A leucine on one of the target's helices, with alanines for neighbors, lies at the center of a largely nonpolar site fringed by glutamates. The target is an archaeal hydrogenase maturation protease, and the binder is a helical miniprotein of 74 residues. All structures and binding outcomes here are computational predictions, and none has been measured.

Target sequence: MTLLVLGLGNDLLGDDGIGLLAAASLEGHLGSRVEIARSGRSGLYLVEELEGYDDAIILDSVLGEQPGRVRELPAAALRPLGPSAHYAGLPEALALARSAGLRVPGRLRIFAVEIGVVQTIGSTPSLAVRSAVDGLVALVKETASAWGYLPTREAIHA

Starting binder: SEKGISKEEFIRIALKYYMAANKFTDPEESRDFFEKLYDRASPEQLMAVIELGKEILREYEEEMRRRGLLRYFN

Backbone model:
């Protein structure tokens, strides 16, 4: 089994690069069964990025009122009329791809950091947004452990 | 054709159902996605995609009716 941790964003657009930064911080820290990747693609084109993995975690940004707040974007929130329209149709697309014989993740979680609408071209993520990296990393490690890719939290403290 | 439906016809039908049900919203992305499925799927899998699209649209229309929004789709 192989897990993909996929950071999304555009590192030329300030806080929109936070998913890429968080993925970079995980490089080399999760073992050989976990691949870390980064991409600027979105929407249904993500199916190609996800092909070949049994499970996936996406790290991204989302427009919100509290820059730096970490959220999970559940499947129900990935509707065109919901707050996560950016990912509209992705759960359905993965199910269709699997039924068509493609190897795609059976489990997918999306963790996003809230960012503001105003972003400076060429800037790096703000301090408020960068401060979310530890929270994202914790969620990735908790998920990877729950899915059997890492030791459990209890095993670490025993 | 060997798949029982042409690529163009499959894509047209799939776009009709999945976009009408608001599952997919970008026409170019959706067309590319269904083209990839067509290239890899058996005839039976292609028909399953079409039948699933019909069911998804039916469920979407029922939800809109419950919410009082169906008049926007007639």
């Amino acid at each position: 089994m192989t897990l993909l941790v996929l950071g999304l964003g555009n590192d030329l657009l300030g806080d929109d690069g936070i998913g890429l930064l968080a993925a970079a911080s995980l490089e080399g820290h999760l073992g050989s069964r976990v691949e870390i990747a980064r991409s600027g693609r979105s929407g249904l084109y993500l199916v190609e990025e996800l092909e070949g993995y049994d499970d996936a975690i996406i790290l991204d940004s989302v427009l919100g009122e509290q820059p730096g707040r970490v959220r999970e974007l559940p499947a129900a929130a990935l509707r065109p009329l919901g707050p996560s329209a950016h990912y509209a149709g992705l759960p359905e697309a993965l199910a269709l791809a699997r039924s068509a014989g493609l190897r795609v993740p059976g489990r997918l979680r999306i963790f996003a950091v809230e960012i503001g609408v105003v972003q400076t071209i060429g800037s790096t993520p703000s301090l408020a947004v960068r401060s979310a990296v530890d929270g994202l990393v914790a969620l990735v490690k908790e998920t990877a452990s729950a899915w059997g890719y890492l030791p459990t939290r209890e095993a670490i403290h025993a | 054709s060997e798949k029982g439906i042409s690529k163009e016809e499959f894509i047209r039908i799939a776009l009709k159902y999945y976009m009408a049900a608001n599952k997919f919203t970008d026409p170019e992305e959706s067309r590319d996605f269904f083209e990839k499925l067509y290239d890899r799927a058996s005839p039976e899998q292609l028909m399953a995609v079409i039948e699933l699209g019909k069911e998804i649209l039916r469920e979407y229309e029922e939800e809109m009716r419950r919410r009082g929004l169906l008049r926007y789709f007639n």

That central residue is the target's Leu96, initially surrounded by the binder's Tyr18, Phe24, Phe33, Phe34, Leu37 and Val49. Each mutant is compared with the parent sequence, meaning the best design up to that point.

What happens when binder phenylalanine 33, in the second helix, is changed to histidine? The edit is predicted to be strongly deleterious. Phe33 rests against the target's Leu44, Val47, Ala93 and Leu96, whereas the mutant cannot be placed on the target with confidence. Histidine keeps a ring, but its polar nitrogens probably find no partners in this hydrophobic patch.

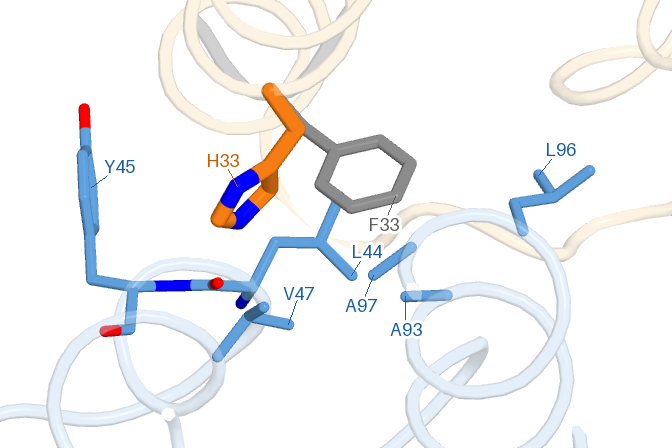
Phenylalanine 33 to histidine, overlaid on the parent's pose near target Leu44, Val47, Ala93 and Leu96, with the old side chain gray, the new one orange and target residues blue. These views use one predicted model apiece and draw its polar contacts as dashes; the description keeps to bonds found in a majority of the models.

How does leucine 15 to isoleucine, in the binder's first helix, fare? It ranks higher and becomes the parent sequence. Neither side chain steadily touches the target, so the effect may come from repacking within the binder. Binder Tyr18 and Thr25 now meet target Leu44, and Tyr18 hydrogen-bonds to the backbone of target Gly89. Meanwhile, binder Phe24 leaves Leu44, and binder Lys23 loses its salt bridge to target Glu92.

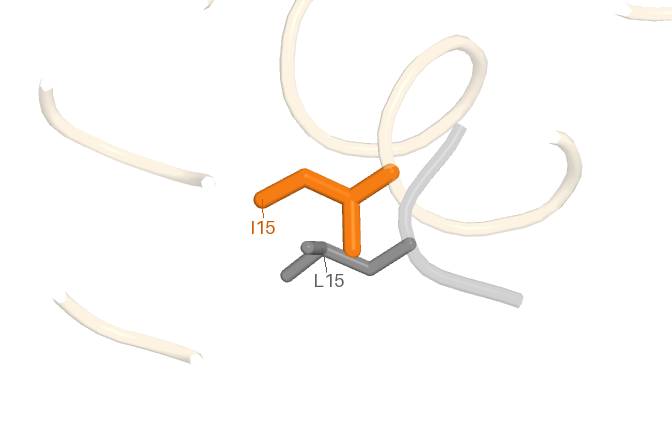
Leucine 15 to isoleucine, with no target residue near enough to draw.

What about tyrosine 18 to valine, in the same helix? The result is a large predicted loss. Tyrosine lies against the target's Leu44 and Leu96 and bonds to the Gly89 backbone, while valine only grazes the leucines and cannot make that bond. Its short, branched side chain seems to lack the reach needed here.

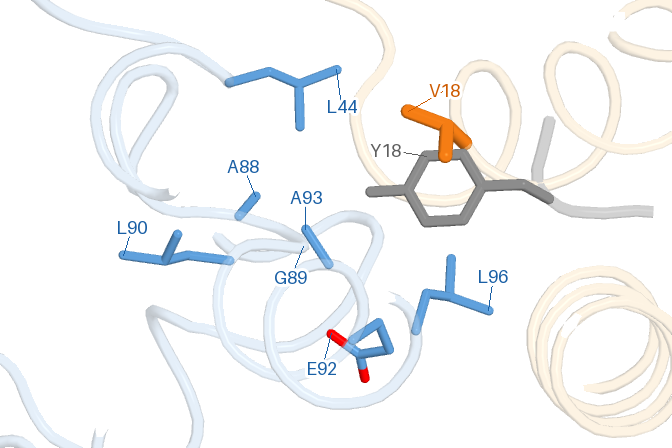
Tyrosine 18 to valine beside target Leu44, Gly89 and Leu96.

Does it matter if arginine 40, in the binder's second helix, is changed to asparagine? This is predicted to weaken binding sharply. Arg40 forms a salt bridge with target Glu51 and lies along target Leu102, but the mutant has no reliable bound position. Asparagine is short and uncharged, so it probably serves neither role.

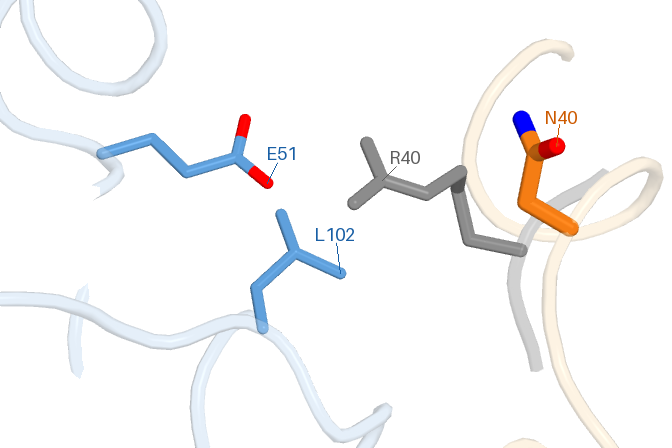
Arginine 40 to asparagine, overlaid on the parent's pose near target Glu51 and Leu102.

And arginine 40 to proline? This mutant ranks far lower, and its placement is uncertain. Proline offers no charge to target Glu51 and little reach toward Leu102. Lacking a backbone amide hydrogen, it may also distort the helix.

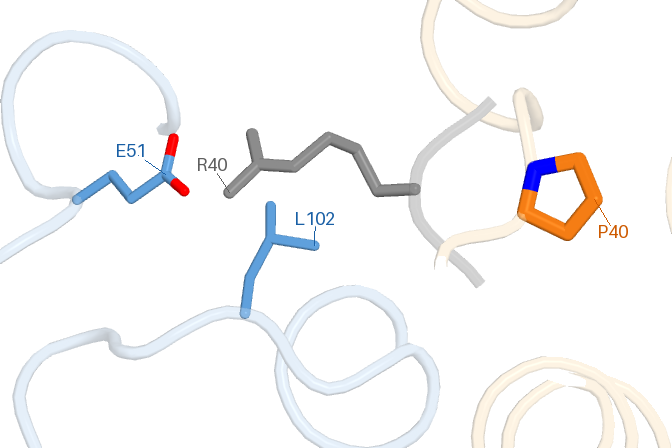
Arginine 40 to proline, overlaid on the parent's pose near target Glu51 and Leu102.

What does leucine 70 to proline do in the loop near the binder's C-terminus? It is predicted to be beneficial and is carried forward. Neither residue makes lasting contact with the target, and the interface offers no explanation. Proline is generally easier to accommodate in a loop than in a helix, though that alone does not account for a gain.

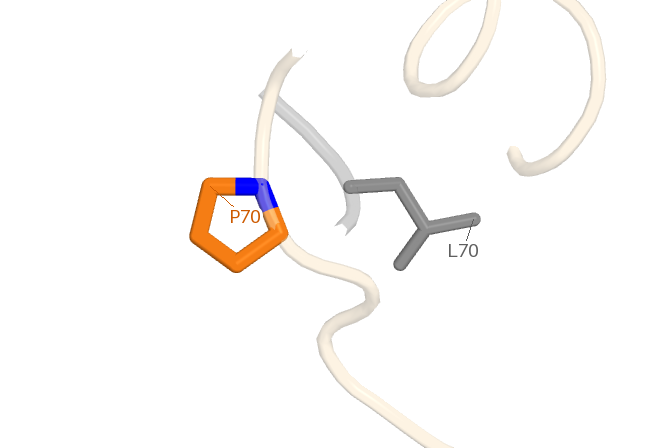
Leucine 70 to proline, with the old binder overlaid on the new pose and no target residue close enough to show.

How does the binder respond to lysine 54 to glutamate, in its third helix? Predicted binding falls steeply. Neither residue steadily touches the target, yet the rearrangement that accompanied Ile15 is reversed. Binder Tyr18 and Thr25 leave target Leu44 and the bond to Gly89 goes, while binder Lys23 returns to target Glu92 and Phe24 to Leu44. The charge reversal may act through the binder's own structure.

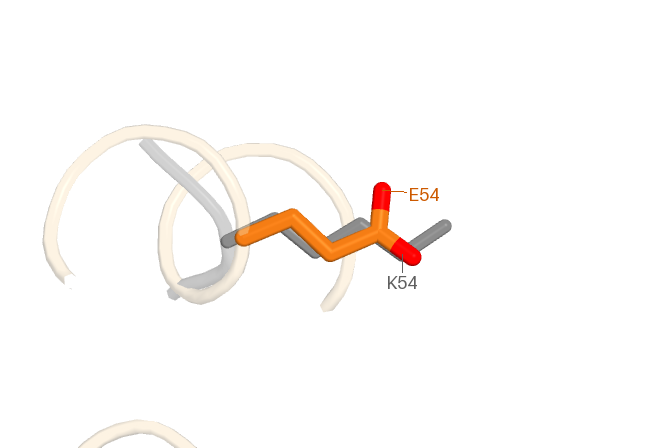
Lysine 54 to glutamate, with the old binder overlaid on the new pose and no target residue in range.

What follows from glutamate 29 to glycine, in the binder's second helix? The edit is predicted to diminish binding greatly. Glu29 hydrogen-bonds to the backbone of target Leu44 and nestles against Leu44 and Tyr45, whereas the mutant finds no dependable fit. A carboxylate is a good partner for an exposed backbone amide. Glycine removes that group and may loosen the helix too.

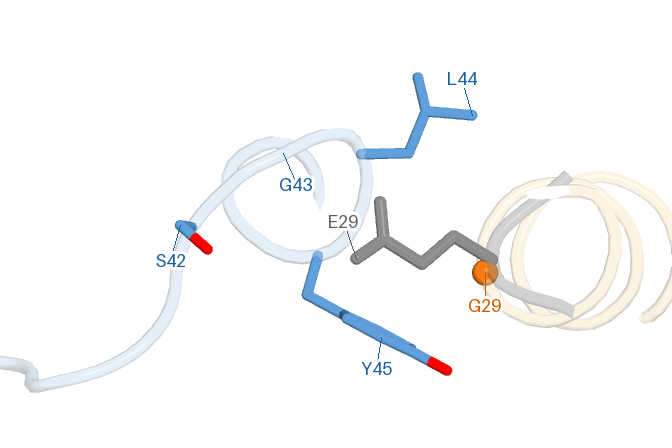
Glutamate 29 to glycine, overlaid on the parent's pose near target Gly43, Leu44 and Tyr45.

What is the effect of arginine 40 to glutamate? It is a large predicted loss, with no trustworthy model of the complex. Glutamate would put a negative charge beside target Glu51, where arginine makes a salt bridge. Since uncharged asparagine and proline also fare badly, losing the long, positive side chain is a likelier common cause than repulsion alone.

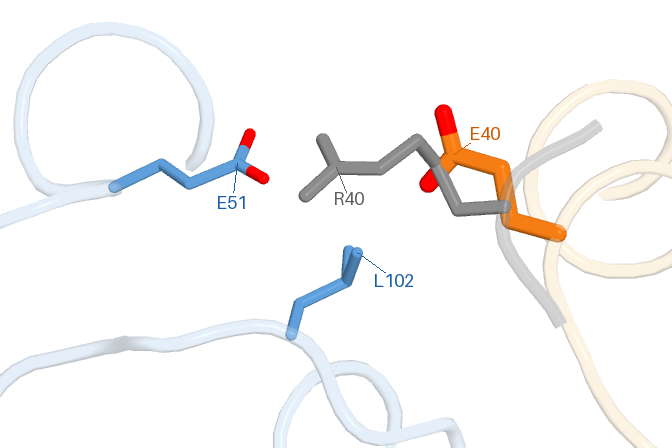
Arginine 40 to glutamate beside target Glu51 and Leu102.

What if tyrosine 18 to leucine is paired with methionine 47 to lysine, in the binder's third helix? The pair is predicted to strengthen binding, and both edits enter the parent sequence. Leu18 gives up the hydrogen bond to target Gly89 but, unlike valine, still packs against target Leu44 and Leu96. This suggests that nonpolar reach matters more than the hydroxyl. Position 47 has no steady target contact either way. Elsewhere, binder Ala21 meets target Pro80, Glu29 meets target Gly43, and Phe33 slips off Leu96. Neither edit can be credited alone.

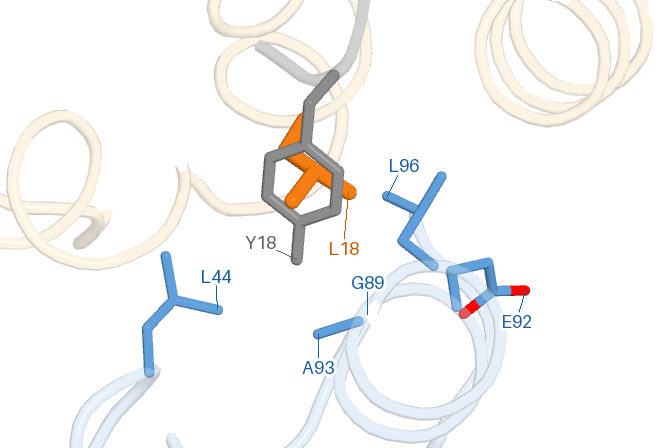
Tyrosine 18 to leucine among target Leu44, Gly89, Ala93 and Leu96.

Where does serine 30 to tyrosine, in the binder's second helix, leave the design? It ranks lower than the parent sequence. Serine only brushes target Leu44, while tyrosine settles against it. Added contact need not help, and the bulky ring may crowd a spot already served by binder Leu18 and Phe33.

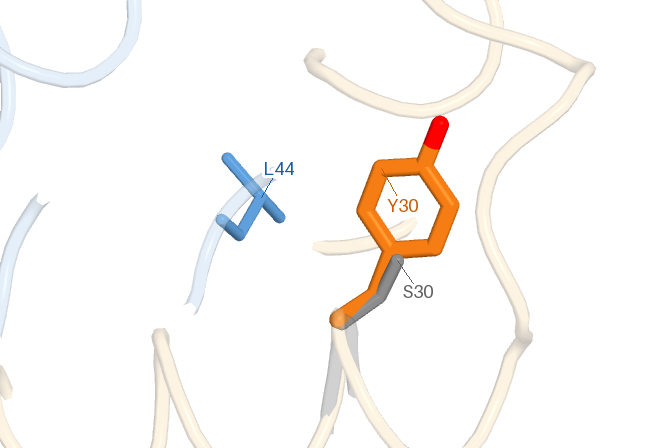
Serine 30 to tyrosine next to target Leu44.

How does phenylalanine 33 to asparagine compare? It is predicted to be strongly deleterious. The parent's ring covers target Leu44, Val47 and Ala93, and without it no convincing bound arrangement emerges. As with histidine, a smaller, polar side chain appears ill suited to this greasy surface.

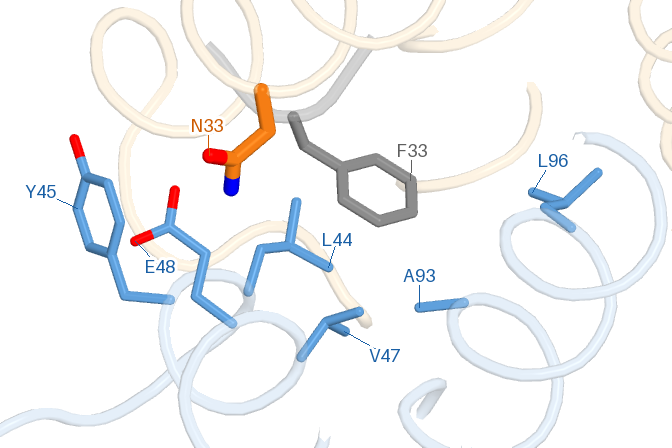
Phenylalanine 33 to asparagine, overlaid on the parent's pose near target Leu44, Val47 and Ala93.

What comes of isoleucine 50 to glycine together with glutamate 61 to arginine, both in the binder's third helix? The mutant ranks far lower. Neither position steadily touches the target before or after, but the binder shifts. Its Phe24, Glu29 and Glu63 lose hold of the target's Ala85, Gly43 and Leu81, respectively. Glycine may destabilize the helix or its packing, although the two edits are not tested separately.

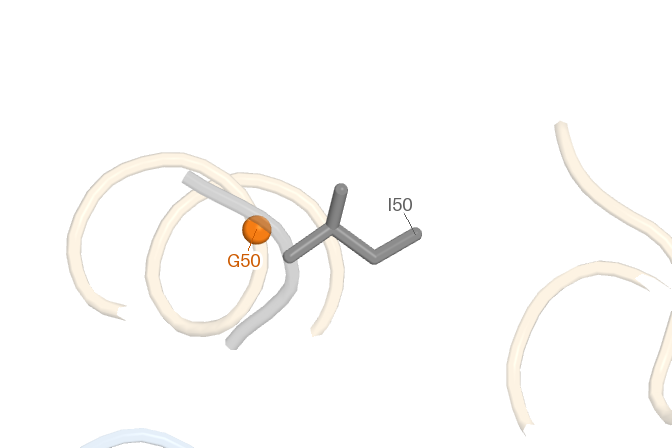
Isoleucine 50 to glycine, with no target residue nearby to draw.

And glutamate 29 to threonine combined with aspartate 32 to glycine? Together they are predicted to weaken binding severely. In the parent sequence, Glu29 bonds to the target's Leu44 backbone and Asp32 to target Tyr45, while the mutant's position cannot be predicted reliably. Threonine is probably too short to replace glutamate, and glycine has no side chain to offer. The share due to each edit is unknown.

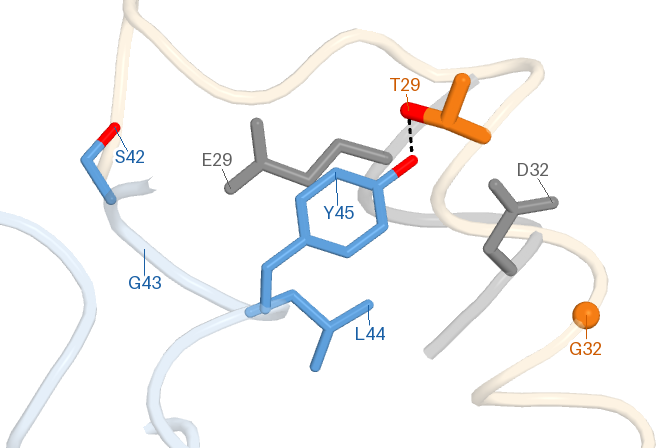
Glutamate 29 to threonine and aspartate 32 to glycine near target Gly43, Leu44 and Tyr45.

What happens when alanine 14 to glutamine, arginine 31 to glutamate, glutamate 55 to lysine and glutamate 61 to arginine are made at once, across the binder's three helices? The set is predicted to boost binding and is adopted. Only Gln14 comes near the target, just skimming Leu96. Binder Lys23 regains its salt bridge with target Glu92 and forms a backbone-to-backbone hydrogen bond with target Gly89, while contacts with target Pro80, Ala85 and Gly43 fall away. The altered charges may help settle the binder, but no single edit earns the credit. Arg61 is tolerated here, which casts more suspicion on Gly50 in the earlier pair.

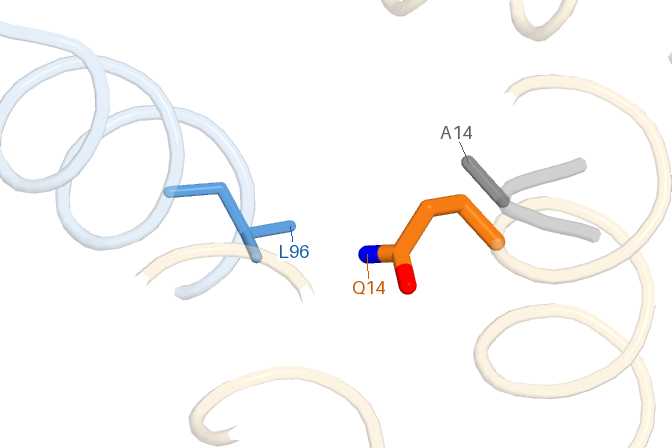
Alanine 14 to glutamine near target Leu96.

How does leucine 37 to glutamine, in the binder's second helix, turn out? It brings a large predicted loss. Leu37 fits among the target's Leu96, Ala97, Ala100 and Leu102, but the mutant has no clear resting place. Glutamine is similar in size, so the likely problem is burying its polar amide among nonpolar groups.

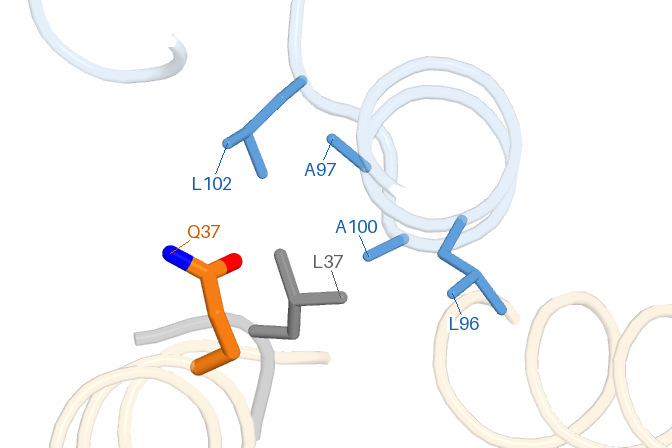
Leucine 37 to glutamine, overlaid on the parent's pose near target Leu96, Ala97, Ala100 and Leu102.

What about glutamine 45 to asparagine, in the binder's third helix? The edit is predicted to be neutral, and the parent sequence stays. Both side chains touch target Ala100, so the shorter amide apparently suffices.

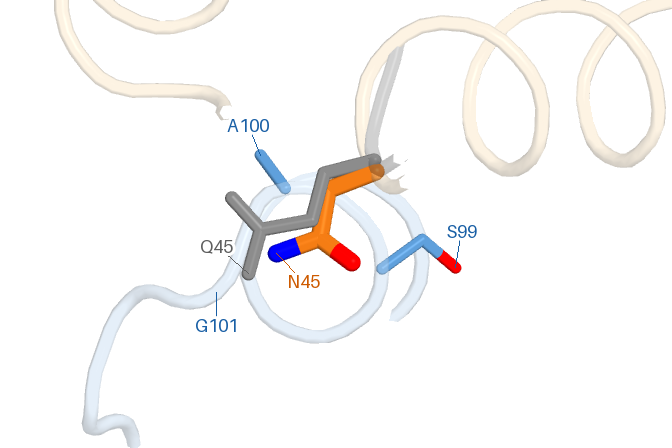
Glutamine 45 to asparagine beside target Ser99, Ala100 and Gly101.

The best design overall therefore carries Gln14, Ile15, Leu18, Glu31, Lys47, Lys55, Arg61 and Pro70. It ranks far higher than the starting binder, and its interface is predicted with confidence.

Final binder: SEKGISKEEFIRIQIKYLMAANKFTDPEESEDFFEKLYDRASPEQLKAVIELGKKILREYREEMRRRGLPRYFN

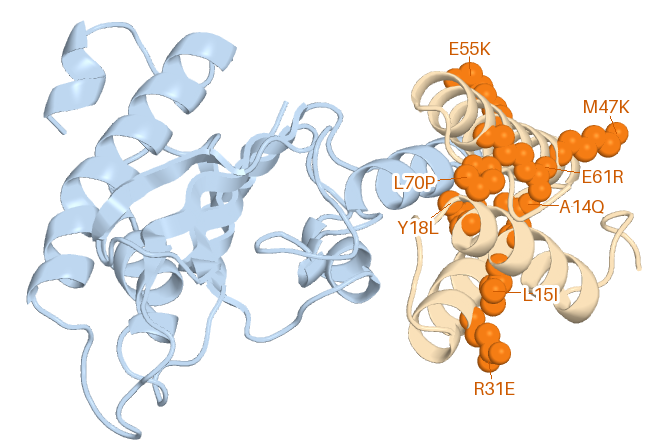
The whole final complex, with the target pale blue, the binder pale orange and side chains that differ from the start as orange spheres.

For this target, the predictions favor a hydrophobic center with polar partners around it. Binder Phe33 and Leu37 cover the surface running from target Leu44 and Val47 across Leu96 to Leu102. Position 18 suits a nonpolar side chain that reaches Leu96, such as leucine. Binder Phe24, Phe34, Val49, Leu52 and Ile56 add packing in the model, though none is tested by an edit.

At the rim, the predictions favor a long, positive Arg40 facing target Glu51, and Glu29 bonding to the target's Leu44 backbone. Binder Asp32 pairs with target Tyr45, Lys23 with Glu92 and Lys36 with Glu51, but their individual worth is untested. Position 45 accepts either amide.

The predictions argue against polar residues at binder positions 33 and 37, valine at 18, tyrosine at 30, and giving up Glu29 or Arg40. Away from the interface, they disfavor glutamate at 54 and probably glycine at 50, while favoring Ile15 and Pro70, so residues that make no steady contact with the target deserve attention too.